The target was a DUF6966 domain-containing protein from Mycoavidus.

Here is its sequence: MTQAEDIKLILIEMLALLKLSNAKEWEKTIQKLSYEILDIPNETKREILSLYGGMGSLNDLILHKDGYPLKKENDEFDSLKTQLYDLCREDLIVGKGKE

And here is the minibinder we started from: SAEERIRRAKKRLKQELKNIIYDLIENGVVTVESGSAIYHSLQEFIASDLTVEEIREEFKAVVRQYAGDNEIAEELLN

A model of the two together, with the target as the first chain:
Amino acid sequence: MTQAEDIKLILIEMLALLKLSNAKEWEKTIQKLSYEILDIPNETKREILSLYGGMGSLNDLILHKDGYPLKKENDEFDSLKTQLYDLCREDLIVGKGKE
Amino acid sequence: SAEERIRRAKKRLKQELKNIIYDLIENGVVTVESGSAIYHSLQEFIASDLTVEEIREEFKAVVRQYAGDNEIAEELLN
């Protein structure tokens, strides 16, 4: 399985959690990236990495429903975020800008 | 190694303090938006050179910035 295919699977898992939280803007963002990762992987990976910085970024998102935090889902989402970041960064370090 | 023990201790601390953020939101002490801001600060503290004890104190200070002298917040921080 290619790295881009691994990234797509993680994005799909994250999307499922976002849907439980009704995080509609994040759903659209993650779904777009899941469609693009196989076609334009290097550009898509750079866009994904840009989501981890700053206030209101992916990295400080708290999944909730009607103001109630989804505790187990947040823990799973945090694990997926870590895996996603590592895959996107690892390829850029190892592959000298593949593609 | 000492470096690995520190990383593990910070990982456990992050989970503990993250759970406090969830409790603050659930009890209505802070909004989800304020909870996200507190979580942002927590992640910056964890990534820094601060010790576990320093991170706890900085976290309490940030929670108090958002919650003030709220009695539920103080119970959760203890």
């Amino acid at each position: 399985m290619t790295q881009a295919e691994d990234i797509k699977l993680i994005l799909i898992e994250m999307l499922a959690l976002l849907k439980l939280s009704n995080a509609k803007e994040w759903e659209k963002t993650i779904q777009k990236l899941s469609y693009e990762i196989l076609d334009i992987p290097n550009e898509t990976k750079r866009e994904i990495l840009s989501l981890y910085g700053g206030m209101g970024s992916l990295n400080d998102l708290i999944l909730h429903k009607d103001g109630y935090p989804l505790k187990k889902e947040n823990d799973e989402f945090d694990s997926l975020k870590t895996q996603l970041y590592d895959l996107c960064r690892e390829d850029l370090i190892v592959g000298k800008g593949k593609e | 190694s000492a470096e690995e023990r520190i990383r593990r201790a910070k990982k456990r601390l992050k989970q503990e303090l993250k759970n406090i953020i969830y409790d603050l939101i659930e009890n209505g002490v802070v909004t989800v938006e304020s909870g996200s801001a507190i979580y942002h600060s927590l992640q910056e503290f964890i990534a820094s050179d601060l010790t576990v004890e320093e991170i706890r104190e900085e976290f309490k200070a940030v929670v108090r910035q958002y919650a003030g002298d709220n009695e539920i917040a103080e119970e959760l921080l203890n």

Nobody measured binding here: every structure and every outcome came from computational prediction.

## Candidate 1: Y22P

Let's begin in the binder's first helix, where Y22 rested against the target's P69, K71 and N74. Given Y22P, the candidate was expected to bind far less well than the starting design, our first template. It could no longer be placed reliably on the target. Proline removes the aromatic ring and also interrupts a helix's backbone hydrogen bonding, and either could have been responsible.

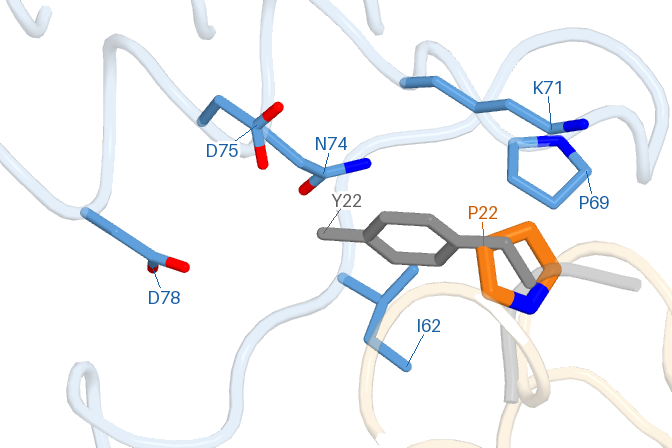
Y22P laid onto the earlier design's pose, with the old side chain in gray, the new one in orange, and target residues including P69, K71 and N74 in blue. In every panel, a dashed line is a polar contact in that particular model; the text goes by what most predictions agree on, which may be fewer bonds.

## Candidate 2: I25M

One turn along, the binder's I25 lay against the target's I62 and P69. Applied to this binder, I25M was predicted to benefit binding, and it became part of the template. Methionine touched the same residues, so the gain came with no new partner. Perhaps its longer, more flexible chain settled better onto this hydrophobic patch of loop.

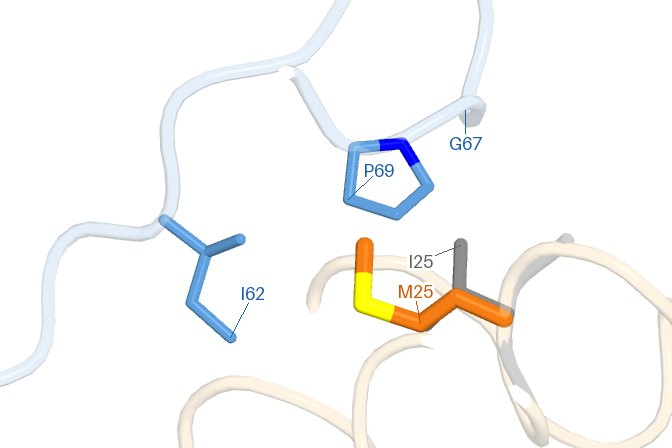
I25M beside the target's I62, G67 and P69.

## Candidate 3: Y22R

Back at the binder's Y22, arginine replaced the ring that met the target's P69, K71 and N74. The predicted verdict on Y22R was a large loss, and no dependable binding arrangement emerged. Now, arginine is comfortable in a helix, so taken together with proline, this suggested that the tyrosine's own packing mattered.

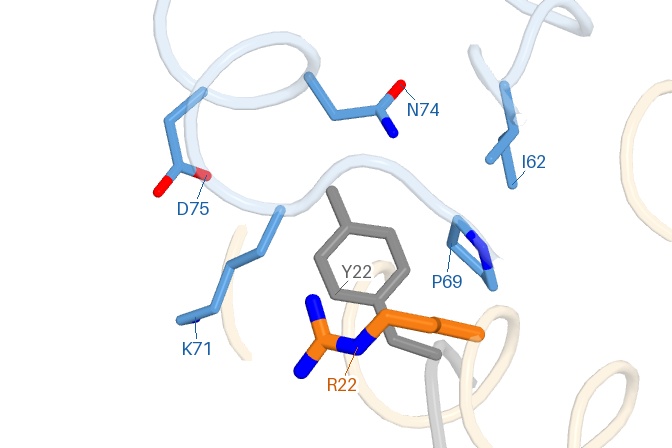
Y22R with the target's I62, P69, K71, N74 and D75.

## Candidate 4: V32Q

Over in the second helix, the template's V32 touched the target's H64 and G67. With V32Q, the candidate was expected to fall short of the template in binding. Glutamine kept H64 but let go of G67, and the binder's E26 stopped leaning on the target's P69. A compact side chain may simply have fitted this loop better.

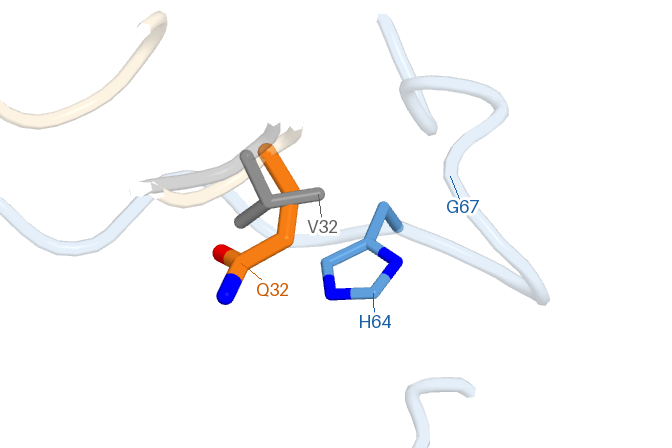
V32Q near the target's H64 and G67.

## Candidate 5: K14N

What about K14, a residue in the binder's first helix with no lasting hold on the target? K14N was predicted to be severely detrimental to binding. Asparagine made no regular contact either, yet the binder's Q43 lost its hydrogen bonding to the target's N59. The contacts at position 14 didn't explain this. One possibility is that asparagine, a poor helix former, unsettled the helix.

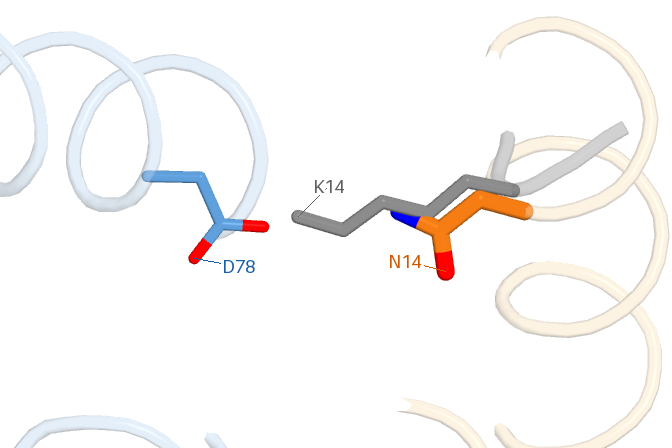
K14N shown with the target's D78.

## Candidate 6: M25Y

Next, tyrosine took the place of the binder's M25, which sat on the target's I62 and P69. For M25Y, the computed verdict was a heavy loss. The prediction offered no convincing placement of the binder. Presumably a broad, rigid ring was too much for a spot that had accommodated isoleucine and methionine.

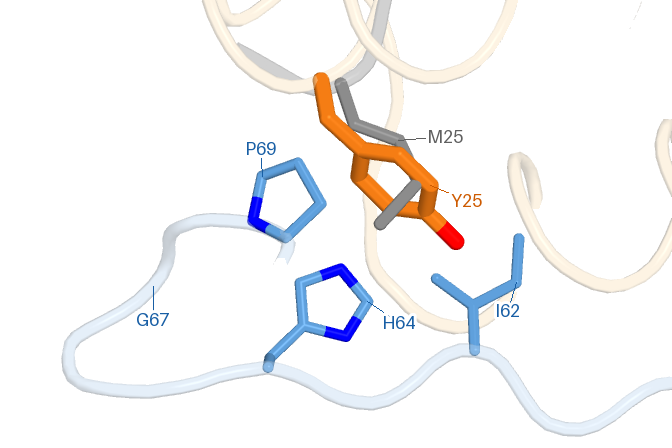
M25Y among the target's I62, H64, G67 and P69.

## Candidate 7: D23W

The binder's D23, in the first helix, formed a salt bridge with the target's K71. Given D23W, binding was expected to be weaker than the template's. Tryptophan found no consistent partner, and the binder's Q43 lost a hydrogen bond to the target's N59. The likely problem was that a charge pair had been given up with no packing in return.

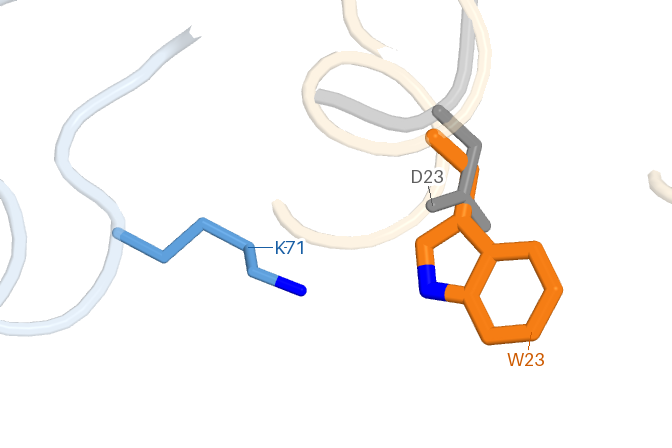
D23W and the target's K71.

## Candidate 8: G35A

G35, in the binder's second helix, only grazed the target's I62. Applied here, G35A was predicted to improve binding, and the template now carried I25M/G35A. Alanine still only grazed I62, and the salt bridge from the binder's D23 to the target's K71 disappeared, so the contacts didn't account for the gain. Alanine favors helices more than glycine does, which may have helped in this particular sequence.

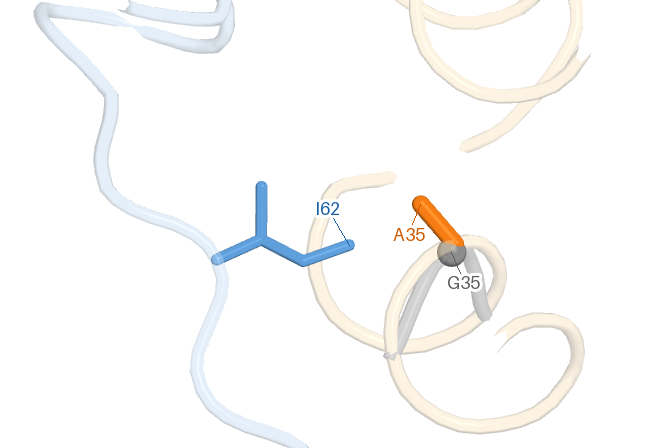
G35A next to the target's I62.

## Candidate 9: S34T

Right next door, the binder's S34 had no persistent contact with the target. The modelled verdict on S34T was neutral, so the template kept serine. Threonine didn't engage the target either, and exchanging one small hydroxyl side chain for another probably changed little that the target could feel.

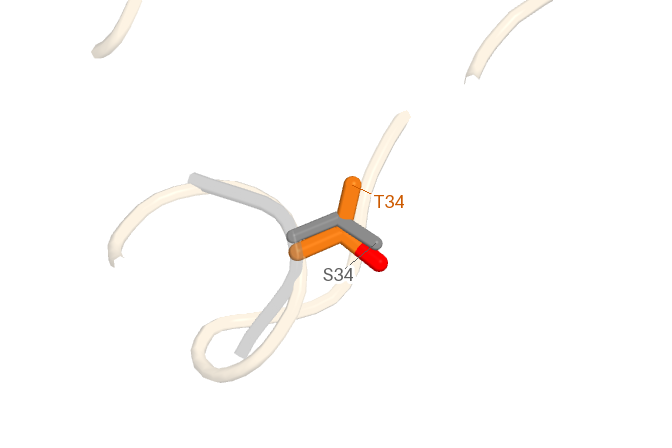
S34T, with no target residue near enough to draw.

## Candidate 10: E57R

Out on the binder's third helix, E57 also lacked a regular target partner, and here the charge was reversed. Given E57R, the candidate was expected to roughly equal the template in binding, and it wasn't carried forward. Arginine stayed out of the interface too, apparently too far away for its charge to matter.

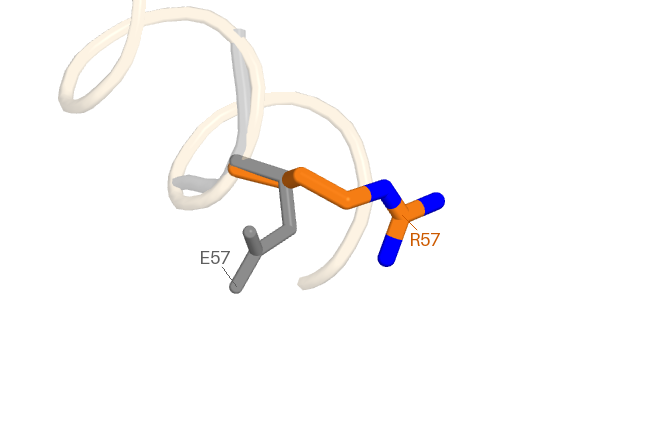
E57R, with no target residue within drawing range.

## Candidate 11: Y39K

Now consider Y39, in the binder's second helix. It lay across the target's D60 and I62 and hydrogen-bonded to its D78. In this binder, Y39K was predicted to be beneficial for binding, making the template I25M/G35A/Y39K.

Lysine kept the packing, formed a salt bridge with D78 and hydrogen-bonded to the backbone of the target's L61, though it came near the target's positive K81. Around it, the binder's D23 regained the target's K71, and the binder's Q43 traded a hydrogen bond with the target's N59 for one with D60. The target's D75 lost a salt bridge from the binder's K18 and a hydrogen bond from its Y22. My reading is that lysine's carbon chain stood in for the ring while its charged tip suited the acidic surroundings.

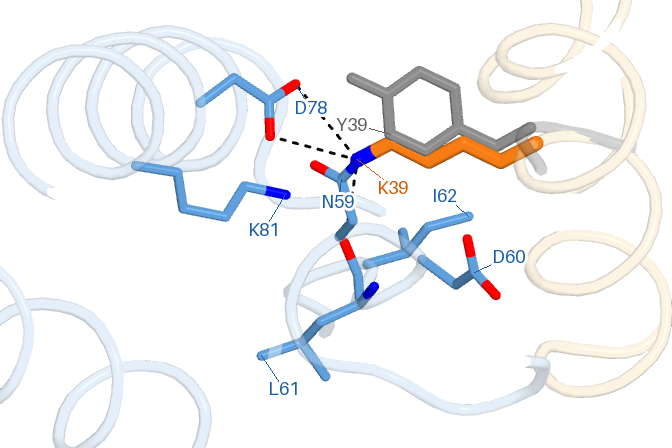
Y39K among the target's D60, L61, I62, D78 and K81.

## Candidate 12: A35G

This mutation restored glycine at the binder's A35, which just brushed the target's I62. The predicted verdict on A35G was neutral, and alanine stayed in the template. Glycine brushed I62 as well. The binder's Y22 and V32 picked up the target's I62 and G67, respectively, while its E26 lost packing against the target's K71. So alanine's earlier advantage seemed to depend on context, fading once the binder carried K39.

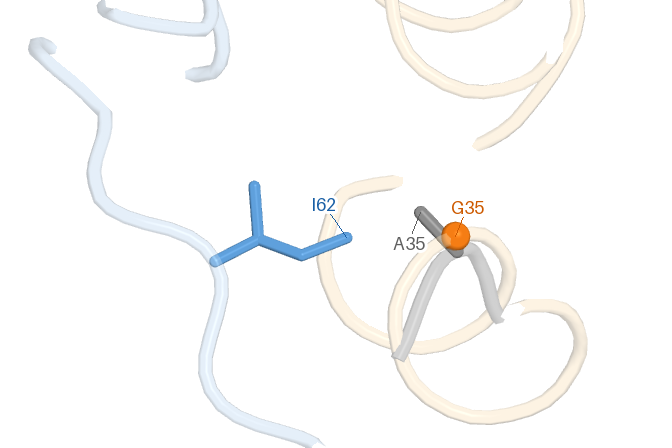
A35G alongside the target's I62.

## Candidate 13: M25N

We returned to the binder's M25 and its contacts with the target's I62 and P69. With M25N, the candidate was expected to fall far short of the template in binding. There was no trustworthy structure of the complex to inspect. Asparagine was probably too short and polar for this patch, which fitted a preference for medium-sized hydrophobic side chains.

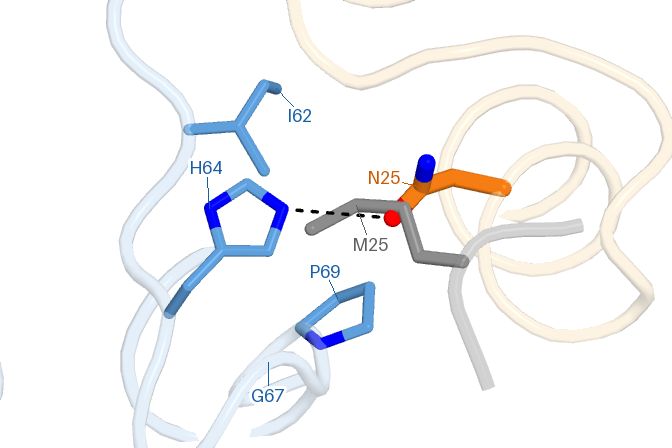
M25N with the target's I62, H64, G67 and P69.

## Candidate 14: K18Y

In the first helix, the template's K18 made a salt bridge with the target's D78. Applied to this binder, K18Y was predicted to be detrimental to binding. Tyrosine hardly reached D78. The binder's H40 gained contact with the target's G54, but its E26 lost packing against the target's K71, and its Q43 lost the hydrogen bond to the target's D60. Most likely, a neutral ring couldn't replace a positive charge facing an aspartate.

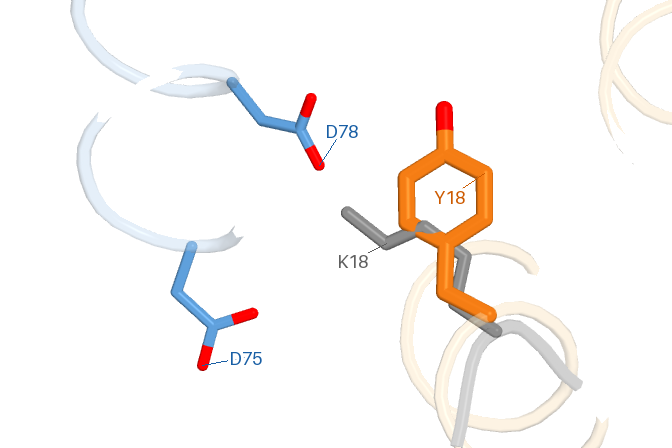
K18Y near the target's D75 and D78.

## Candidate 15: V32L

By now the binder's V32 was resting on just the target's H64, and leucine lengthened it by a carbon. The computed verdict on V32L was a loss. Notice that leucine kept H64 and even added the target's I62, so extra contact was no guarantee. As with glutamine, the larger side chain may have crowded the loop.

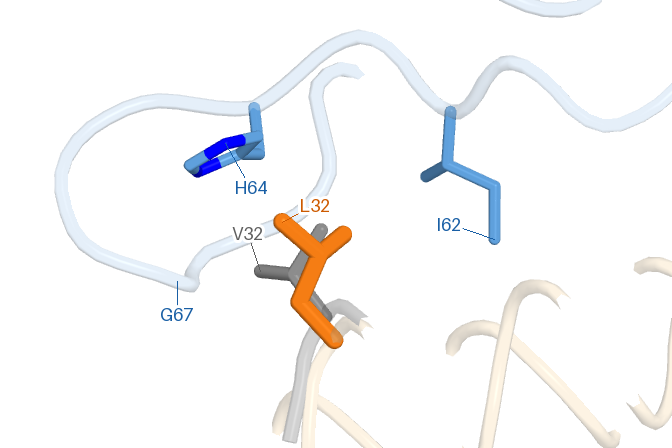
V32L beside the target's I62, H64 and G67.

## Candidate 16: Q43L

Further along the second helix, the binder's Q43 lay against the target's N59 and hydrogen-bonded to that residue's backbone and to the neighboring D60. Given Q43L, the candidate was expected to bind about as well as the template, which stayed as it was. Leucine kept the N59 packing without the hydrogen bonds. Those bonds may have been worth little overall, since water competes for such polar groups.

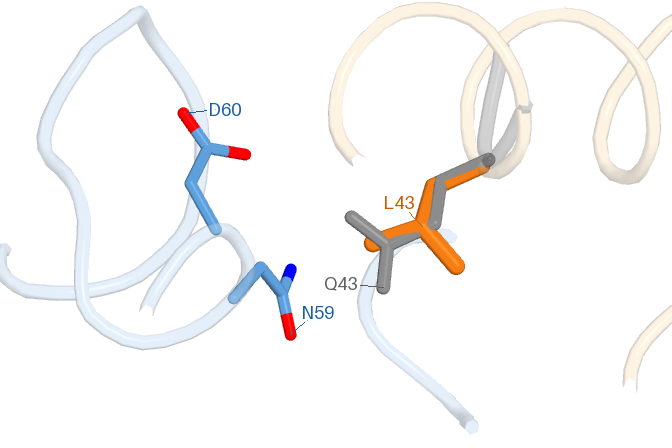
Q43L with the target's N59 and D60.

## Candidate 17: Q43N

The same binder glutamine, with its links to the target's N59 and D60, was then shortened to asparagine. Q43N was predicted to be neutral for binding, and glutamine remained. Asparagine held only the hydrogen bond to the N59 backbone, while the binder's V32 gained the target's G67. The position appeared to tolerate either a polar or a nonpolar contact.

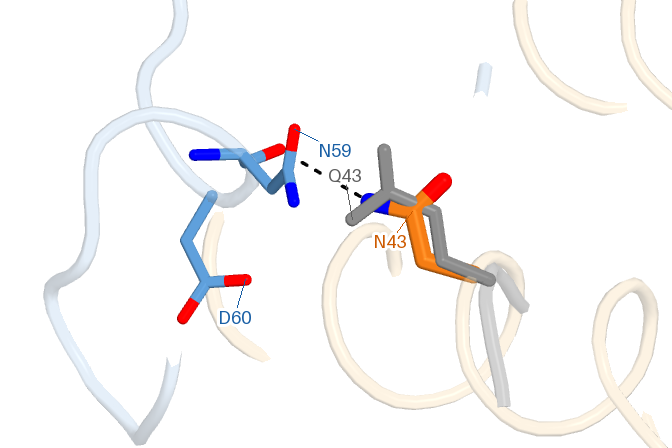
Q43N next to the target's N59 and D60.

## Candidate 18: H40V

The binder's H40, also in the second helix, nestled against the target's M55 and D60 and hydrogen-bonded to D60. For H40V, the modelled verdict was a large loss. Valine retained only the packing against D60. The binder's S36 gained packing there too, but its K39 and Q43 lost their contacts with that aspartate. Valine probably lacked the reach and polarity to hold this cluster together.

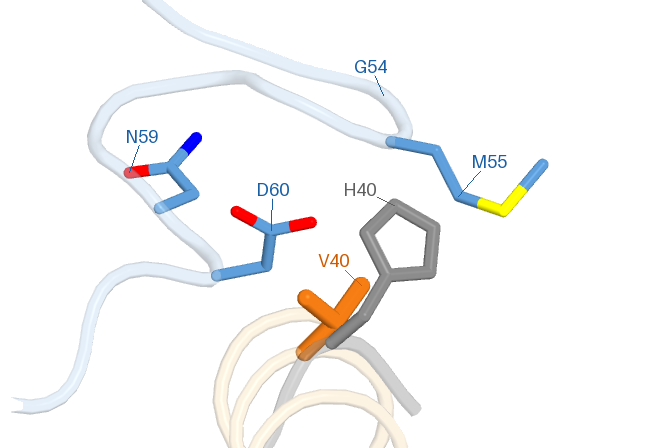
H40V among the target's G54, M55, N59 and D60.

## What this target wanted

The best design overall carried I25M/G35A/Y39K. It was predicted to bind far better than the starting design, and its interface was modelled with confidence.

Here is its sequence: SAEERIRRAKKRLKQELKNIIYDLMENGVVTVESASAIKHSLQEFIASDLTVEEIREEFKAVVRQYAGDNEIAEELLN

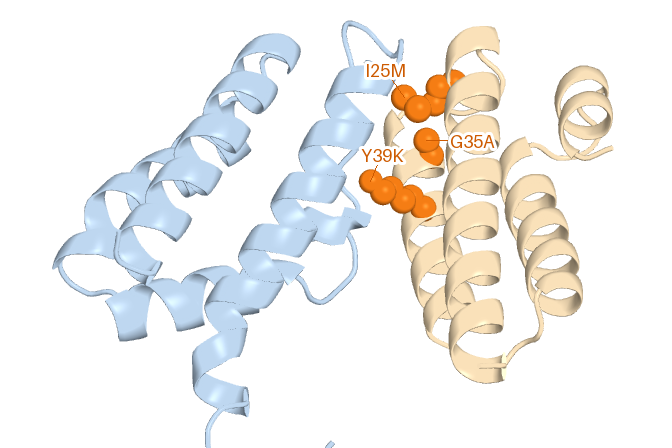
The whole final complex, with the target in pale blue, the binder in pale orange and the I25M/G35A/Y39K side chains as orange spheres.

So what should you take away? Against the target's loop from I62 to P69, the predictions favored well-fitted packing: the binder's aromatic Y22, a flexible hydrophobic methionine at 25 and a compact valine at 32. Along the target's neighboring helix, they favored complementary charges, with the binder's K18 and K39 facing the target's D78, and its D23 facing the target's K71. By the target's M55 and D60, they preferred the binder's H40, which could both pack and hydrogen-bond. The binder's Q15, E26 and S36 also made polar contacts, but were never mutated.

The changes to avoid, on these predictions, were proline or arginine at binder position 22, a bulky ring or short polar residue at 25, larger side chains at 32, valine at 40, and aromatics in place of the charges at 18 and 23. Positions 34, 43 and 57 tolerated what was tried, and alanine at 35 helped only in the earlier template. And remember K14N: even a residue with no lasting target contact could matter greatly to predicted binding.